# Nanobody variants against YafO

The target was the mRNA interferase toxin YafO from Escherichia coli.

Target sequence: MRVFKTKLIRLQLTAEELDALTADFISYKRDGVLPDIFGRDALYDDSFTWPLIKFERVAHIHLANENNPFPPQLRQFSRTNDEAHLVYCQGAFDEQAWLLIAILKPEPHKLARDNNQMHKIGKMAEAFRMRF

Starting nanobody, numbered sequentially along the chain: EVQLVESGGGLVQPGGSLTLSCAASGFTFSYYVMAWYRQAPGKKRELVAAIGVSGATNYMDSVKGRFTISRDNAKNSVYLQMNSLRAEDTAVYYCARRNDGKRFSISWGQGTLVTVSS

The predicted pose of the binder on its target:
């Protein structure tokens, strides 16, 4: 399994935070073990979803934090304020290839309605999925 | 049912040209990344070229400048223009699309044989 990262997510997280997130993501996708900080995992597919995001099968994972805790078996991602979503995609032709694109915070649902930002995210997914 | 039907393969001399076509049906073609793969005897299937939803393209290094992928969303078709063909381009060429759903899977066509030989 290969987990790639965009320049964007590398600017949003420290190296330590990104390494920890990557290890949690690998444990989740490879082994099916739900990390304490991961919640709902779904494709963007509502009526407000920007077309490129939908077509490139961009997905998101809800991240626990101190302001929106999960049940006791799930832990908060306490580094950041408020609700956050991990935005990611899988390869189009390589099952083992994954791209971590961005963290949407502090209002991830509102940010996911920003068509300019989501278009840029979609273009990153498209470029990745043409290679993988 | 997703269907991908390749055509345009054949025997061609080194330096020659061929155009491969893939007719797609059973899905909304314009929503998908489309790709051409090839498989030579005794080798693994490899990505040759891909074209994104926006029309952006990617090529394996050995075919850059010689091959051109294109799509026609009105005809539900993807094409591979192959120029300056070489013996090492001899392979079965496959059209491909990633399927929807929770489990990873790819729809492949049956393939079209390209033979480059004097």
């Amino acid at each position: 399994m290969r987990v790639f990262k965009t320049k964007l997510i590398r600017l949003q997280l420290t190296a330590e935070e990104l390494d920890a997130l990557t290890a949690d993501f690998i444990s989740y996708k490879r082994d099916g073990v739900l990390p304490d900080i991961f919640g709902r995992d779904a494709l963007y597919d509502d009526s407000f979803t920007w077309p490129l995001i939908k077509f490139e099968r961009v997905a998101h994972i809800h991240l626990a934090n101190e302001n929106n805790p999960f049940p006791p078996q799930l832990r908060q991602f306490s580094r950041t304020n408020d609700e956050a979503h991990l935005v990611y995609c899988q390869g189009a032709f390589d099952e083992q290839a994954w791209l971590l694109i961005a963290i949407l915070k502090p209002e991830p649902h509102k940010l996911a309605r920003d068509n300019n930002q989501m278009h840029k995210i979609g273009k990153m997914a498209e470029a990745f999925r043409m290679r993988f | 049912e997703v269907q991908l039907v390749e055509s345009g393969g054949g025997l061609v001399q080194p330096g020659g040209s061929l155009t491969l076509s893939c007719a797609a049906s059973g899905f909304t073609f314009s929503y998908y990344v489309m790709a051409w793969y090839r498989q030579a005897p005794g080798k693994k299937r490899e990505l040759v070229a891909a074209i994104g939803v926006s029309g952006a393209t990617n090529y394996m290094d050995s075919v850059k400048g010689r091959f051109t992928i294109s799509r026609d969303n009105a005809k539900n078709s993807v094409y591979l223009q192959m120029n300056s063909l070489r013996a090492e381009d001899t392979a079965v060429y496959y059209c491909a699309r990633r399927n929807d759903g929770k489990r990873f899977s790819i729809s492949w066509g049956q393939g079209t044989l390209v033979t480059v030989s004097s």

All structures and binding outcomes were computed predictions, and none was measured.

## Mutant 1

The binder's replacements were V to M at position 33 (CDR1) and S to T at position 54 (CDR2). V33 had touched target F93, and S54 had hydrogen-bonded to target K123 and E126. Together they improved the predicted grip, and both were kept.

M33 reached beyond target F93 to E126, R129 and M130, while T54 kept the hydrogen bonds and added packing against target L52 and E126. Both probably filled spare space.

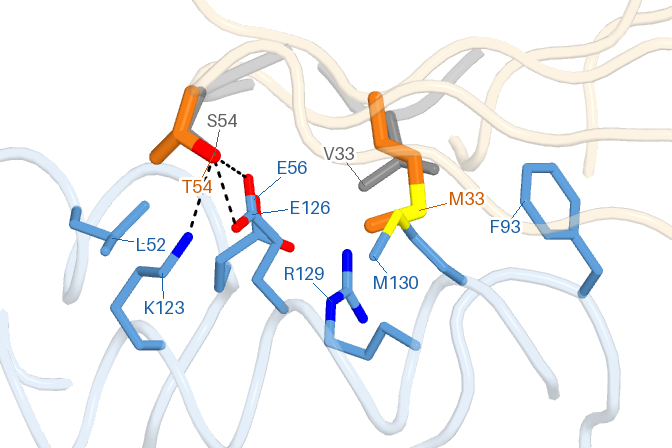
V to M at 33 and S to T at 54 near target F93, E126 and M130, with old side chains gray, new ones orange and target residues blue. These views use one predicted model apiece and draw its polar contacts as dashes; some don't hold up in repeat predictions, and the text doesn't count them.

## Mutant 2

G to H at position 52 (CDR2) came with N to Q at position 99 (CDR3). G52 had grazed target E126 and M130, and N99 target R57. Predicted binding was far looser than for the best design so far.

No reliable pose emerged. Histidine may not have fitted where glycine sat, though neither replacement was tested alone.

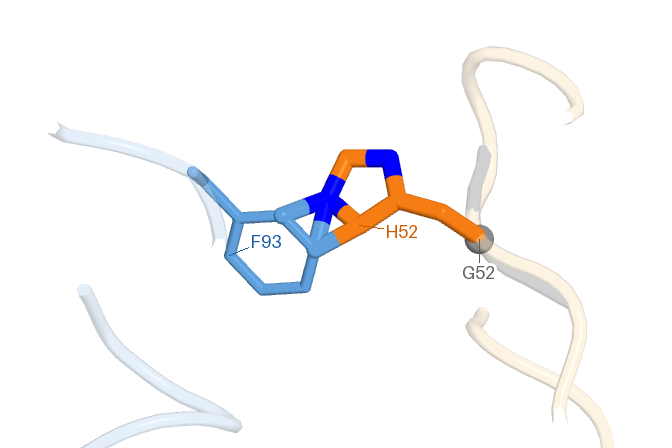
G to H at 52 with target F93, the old binder overlaid on the new pose.

## Mutant 3

M to V at position 33 accompanied A to S at position 56 (CDR2). M33 had contacted target F93, E126, R129 and M130, the last shared with A56. The pair appeared highly detrimental to modelled binding.

The binder could not be placed confidently, so the loss of methionine's reach was only a possible explanation.

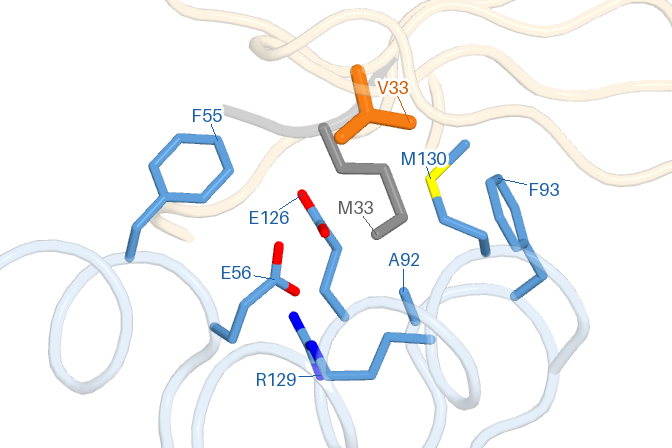
M to V at 33 with target F93, E126, R129 and M130.

## Mutant 4

The sole replacement was T to S at position 54, where threonine had packed against target L52 and E126 and hydrogen-bonded to K123 and E126. Computed binding was weaker than in the best design so far.

Serine preserved the hydrogen bonds but lost the packing, suggesting that threonine's extra methyl group was useful in this background.

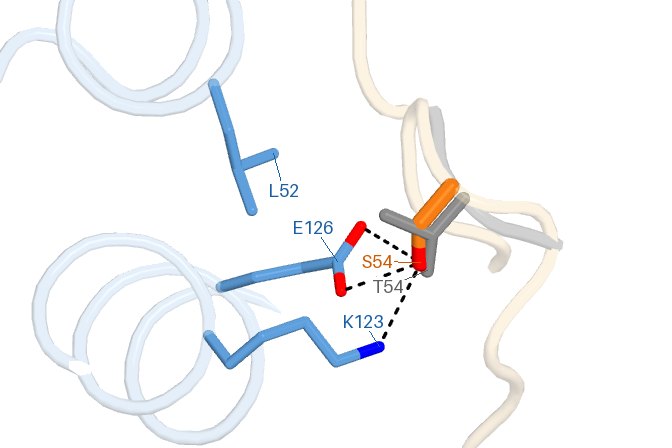
T to S at 54 beside target L52, K123 and E126.

## Mutant 5

A to L at position 35 (CDR1) joined R to Y at position 98 (CDR3). A35 had touched target F93, while R98 had touched target A92 and hydrogen-bonded to Q90. Against the best design so far, this was a far weaker predicted binder.

Modelling gave no dependable pose. Leucine's bulk or tyrosine's rigid ring might have crowded the target loop carrying F93.

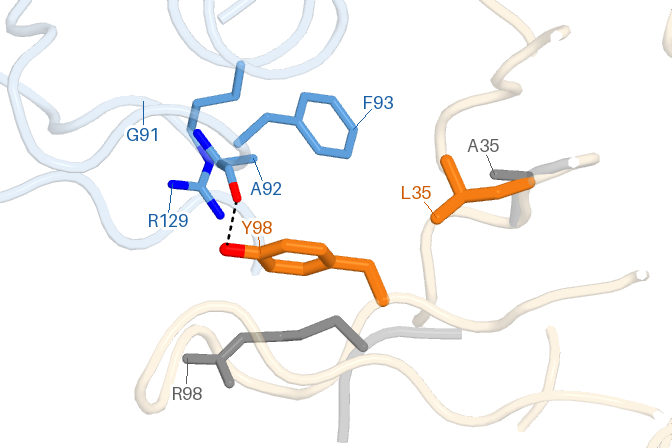
A to L at 35 and R to Y at 98 with target A92 and F93, the old binder overlaid on the new pose.

## Mutant 6

This mutant carried Y to D at position 31 (CDR1) and N to G at position 58 (CDR2). Y31 had rested on target F55, and N58 had packed against target M130 and hydrogen-bonded to its backbone. The replacements loosened the predicted grip.

D31 still touched target F55, but G58 scarcely reached target M130. Losing the aromatic ring, the asparagine contacts or both apparently outweighed new contacts from framework Y37 and L47 to target F93.

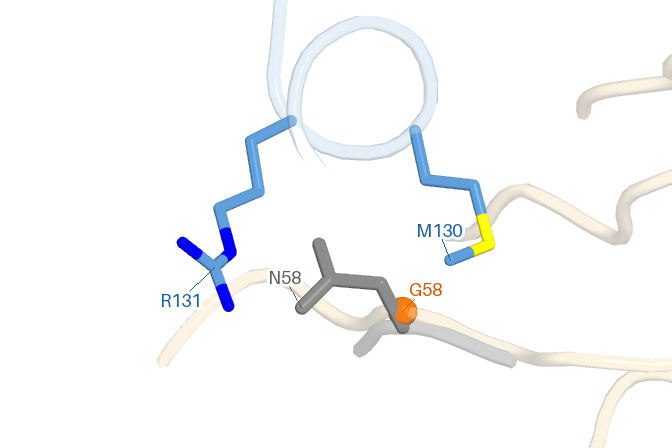
N to G at 58 beside target M130 and R131.

## Mutant 7

A to S at position 56 was paired with R to P at position 98. A56 had touched target M130, and R98 had contacted target Q90 and A92 while lying near R57 and R129. Binding was predicted to be tighter, making this the best design so far.

S56 added a hydrogen bond to target K123, and P98 packed against target A92 and F93. Removing a positive charge beside the target's arginines plausibly helped, despite some lost hydrogen bonds.

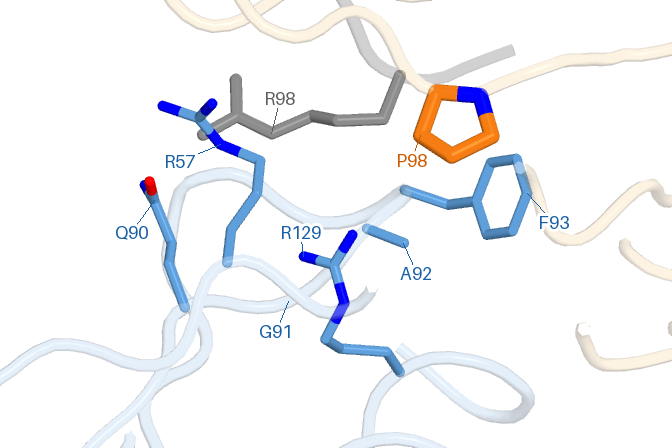
R to P at 98 among target R57, A92, F93 and R129.

## Mutant 8

G to H at position 52 came with P to L at position 98. G52 had skimmed target E126 and M130, and P98 had lain against target A92 and F93. The combination appeared severely detrimental to computed binding.

H52 hydrogen-bonded to target E56 and pressed against E126 and M130, while L98 retained only target F93. Binder M33 lost target E126 and R129, suggesting that histidine's new contacts came at the cost of neighbouring packing.

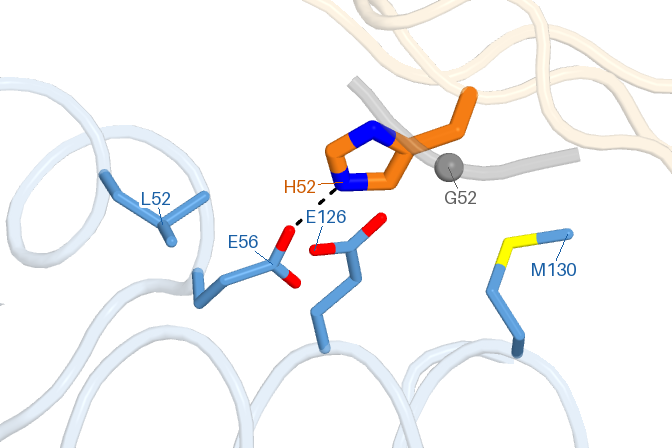
G to H at 52 among target E56, E126 and M130.

## Mutant 9

The only replacement was S to A at position 56, where serine had hydrogen-bonded to target K123 and touched M130. Predicted binding was slightly stronger, and this became the best design so far.

Alanine kept only the packing on target M130. Serine's hydrogen bond perhaps had not repaid the cost of stripping water from its hydroxyl. The design now differed from mutant 1 only by P98, which assigned the gain in mutant 7 to proline.

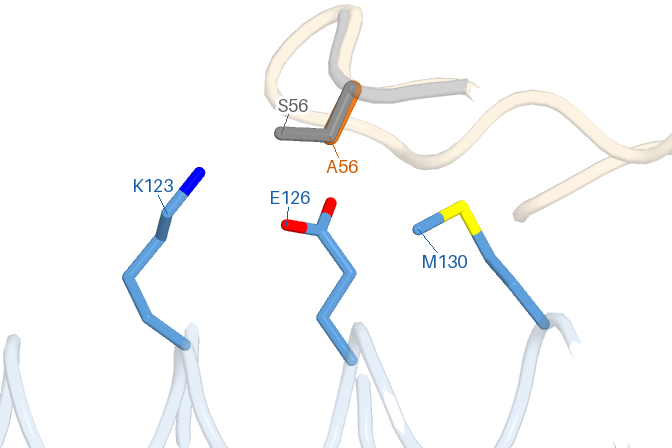
S to A at 56 beside target K123 and M130.

## Mutant 10

V to Y at position 53 (CDR2) accompanied F to K at position 104 (CDR3). V53 had touched target F55 and bonded through its backbone to E126, and F104 had covered target A92 through E95. This was a weaker predicted binder than the best design so far.

Y53 added contact with target L52, but K104 only brushed target E95. Losing the ring across that loop seemed the likelier cause.

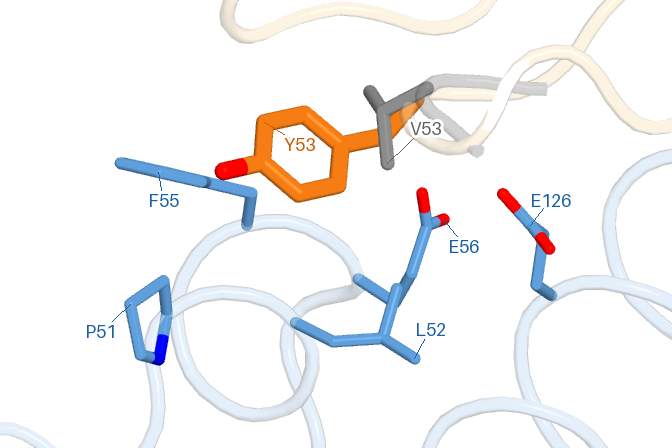
V to Y at 53 near target L52, F55 and E126.

## Mutant 11

M to I at position 33 joined P to R at position 98. M33 had spanned target F93, E126, R129 and M130, and P98 had touched target A92 and F93. The pair slightly loosened the modelled grip.

I33 exchanged target E126 for E56. R98 hydrogen-bonded to target Q90 and the G91 backbone but again approached R57 and R129. Those bonds may have partly offset the repulsion.

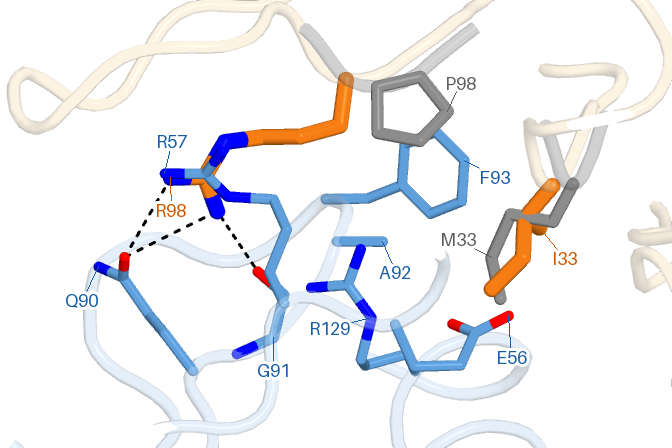
M to I at 33 and P to R at 98 near target R57, Q90, F93 and R129.

## Mutant 12

The replacements were T to Y at position 54 and D to Y at position 100 (CDR3). T54 had engaged target L52, K123 and E126, and the D100 backbone had hydrogen-bonded to target R57. Predicted binding was looser than for the best design so far.

Y100 kept that backbone bond, whereas Y54 touched only target L52. The ring at 54 probably disrupted the hydrogen bonds around target E126, including the one from binder V53.

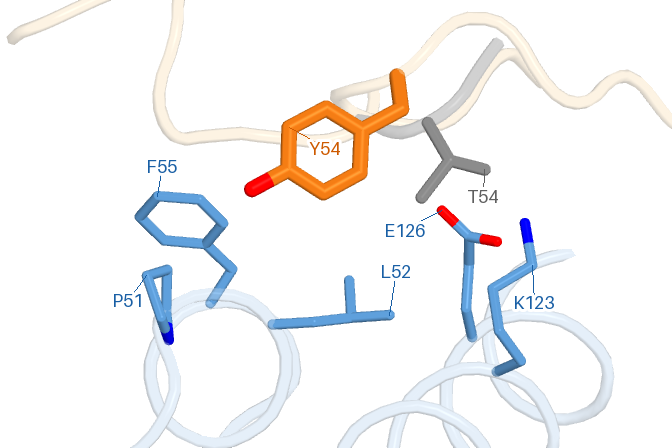
T to Y at 54 near target L52, K123 and E126.

## Mutant 13

V to P at position 53 came with I to L at position 106 (CDR3). V53 had contacted target F55 and E126, and I106 target F93. The pair appeared inconsequential for predicted binding and was not kept.

Proline, lacking an amide hydrogen, lost the backbone bond to target E126 but packed against F55, E56 and E126, perhaps compensating. L106 still touched target F93.

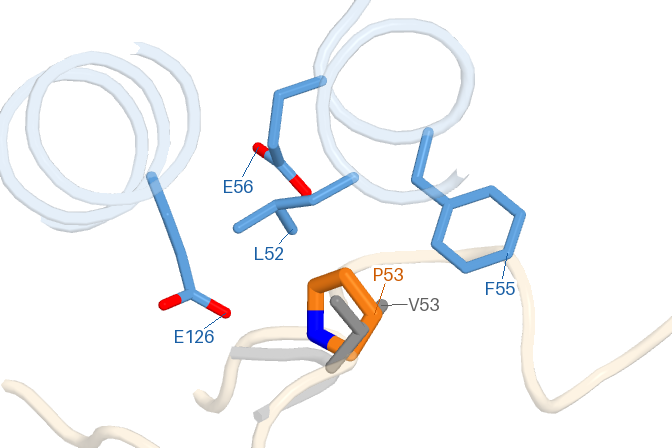
V to P at 53 beside target F55, E56 and E126.

## Mutant 14

T to S at position 54 was combined with I to P at position 106. T54 had contacted target L52, K123 and E126, and I106 target F93. Computed binding was about as strong as in the best design so far, which stayed unchanged.

S54 again kept only the hydrogen bonds, and P106 still met target F93. New contacts from binder N58, A96 and G101 may have offset the cost seen in mutant 4.

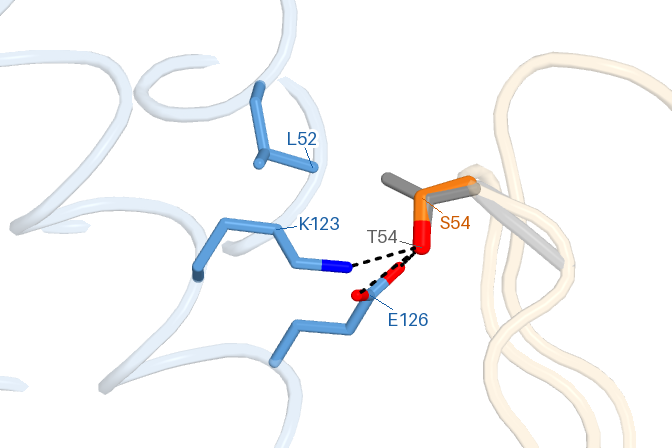
T to S at 54 with target L52, K123 and E126.

## Mutant 15

T to D at position 54 accompanied F to R at position 104. T54 had hydrogen-bonded to target K123 and E126, and F104 had lain across target A92 through E95. Set against the best design so far, the mutant was a weaker predicted binder.

D54 formed a salt bridge with target K123 but sat near the negatively charged E126, and R104 made no stable contact. Repulsion, lost aromatic packing or both could have been responsible.

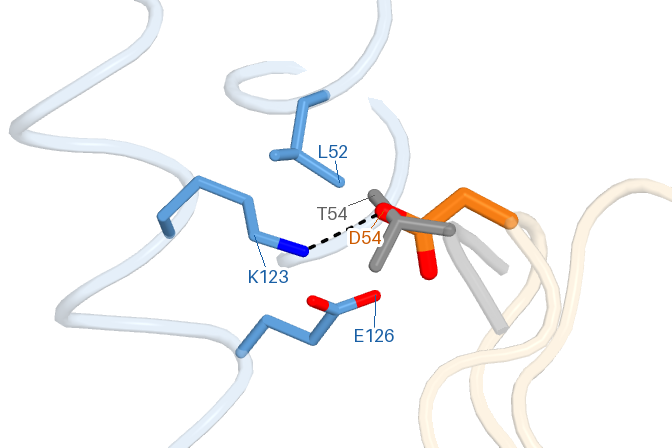
T to D at 54 beside target K123 and E126.

## Mutant 16

I to H at position 51 (CDR2) joined D to E at position 100. I51 had grazed target M130, and the D100 backbone had bonded to target R57. The replacements slightly loosened the predicted grip.

H51 remained marginal, and E100 added packing against target R57. Binder V53 lost target F55, but with other contacts gained, the decline had no clear explanation.

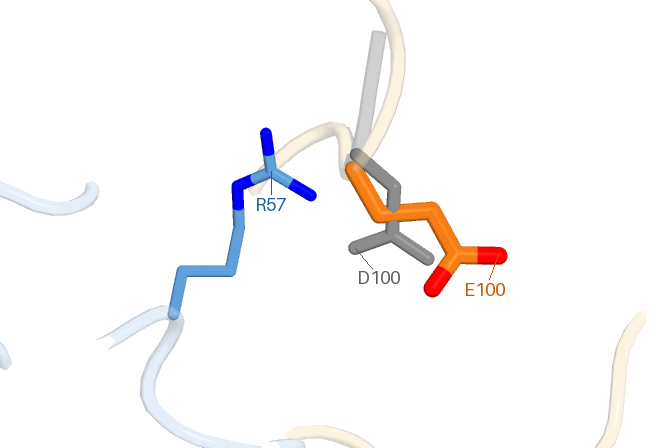
D to E at 100 beside target R57.

## Mutant 17

G to Y at position 52 was tested alone, where glycine had lightly touched target E126 and M130. Predicted binding was far looser than for the best design so far.

No trustworthy pose resulted. Together with both histidine mutants, this suggested that the position had no room for a ring.

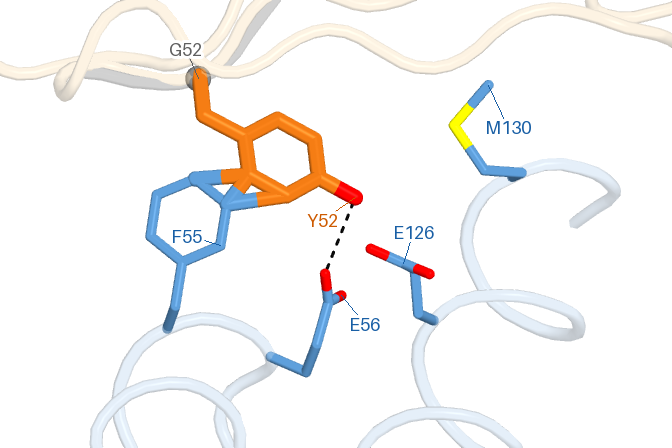
G to Y at 52 with target E56, E126 and M130, the old binder overlaid on the new pose.

## Final design and target preferences

Mutant 9 ranked best overall, with a confidently modelled interface and far better predicted binding than the start. It carried V to M at position 33, S to T at position 54 and R to P at position 98.

Final sequence: EVQLVESGGGLVQPGGSLTLSCAASGFTFSYYMMAWYRQAPGKKRELVAAIGVTGATNYMDSVKGRFTISRDNAKNSVYLQMNSLRAEDTAVYYCARPNDGKRFSISWGQGTLVTVSS

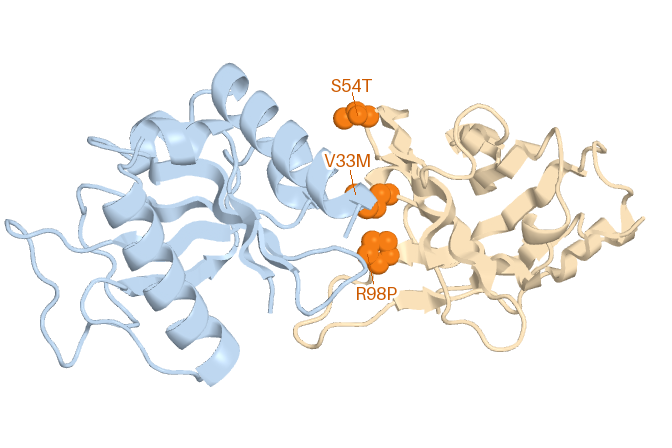
The final complex, with the target pale blue, the binder pale orange and side chains differing from the start as orange spheres.

The predictions favored a largely nonpolar cradle around target F93, built from binder M33, A35, Y37, P98, F104 and I106. They preferred an aromatic ring at 104 and compact, uncharged proline at 98, while leucine or proline at 106 was tolerated in paired replacements.

Along the target helix bearing K123, E126 and M130, they favored a long, flexible nonpolar side chain at binder position 33, glycine at 52, a small hydroxyl-bearing residue at 54 (preferably threonine) and, narrowly, alanine at 56. Binder Y31 and V53 covered target F55.

The clearest thing to avoid was a ring at position 52. Mutants with positive charge at 98 or 104, or with tyrosine or aspartate at 54, also had weaker predicted binding, though that evidence came mostly from paired replacements.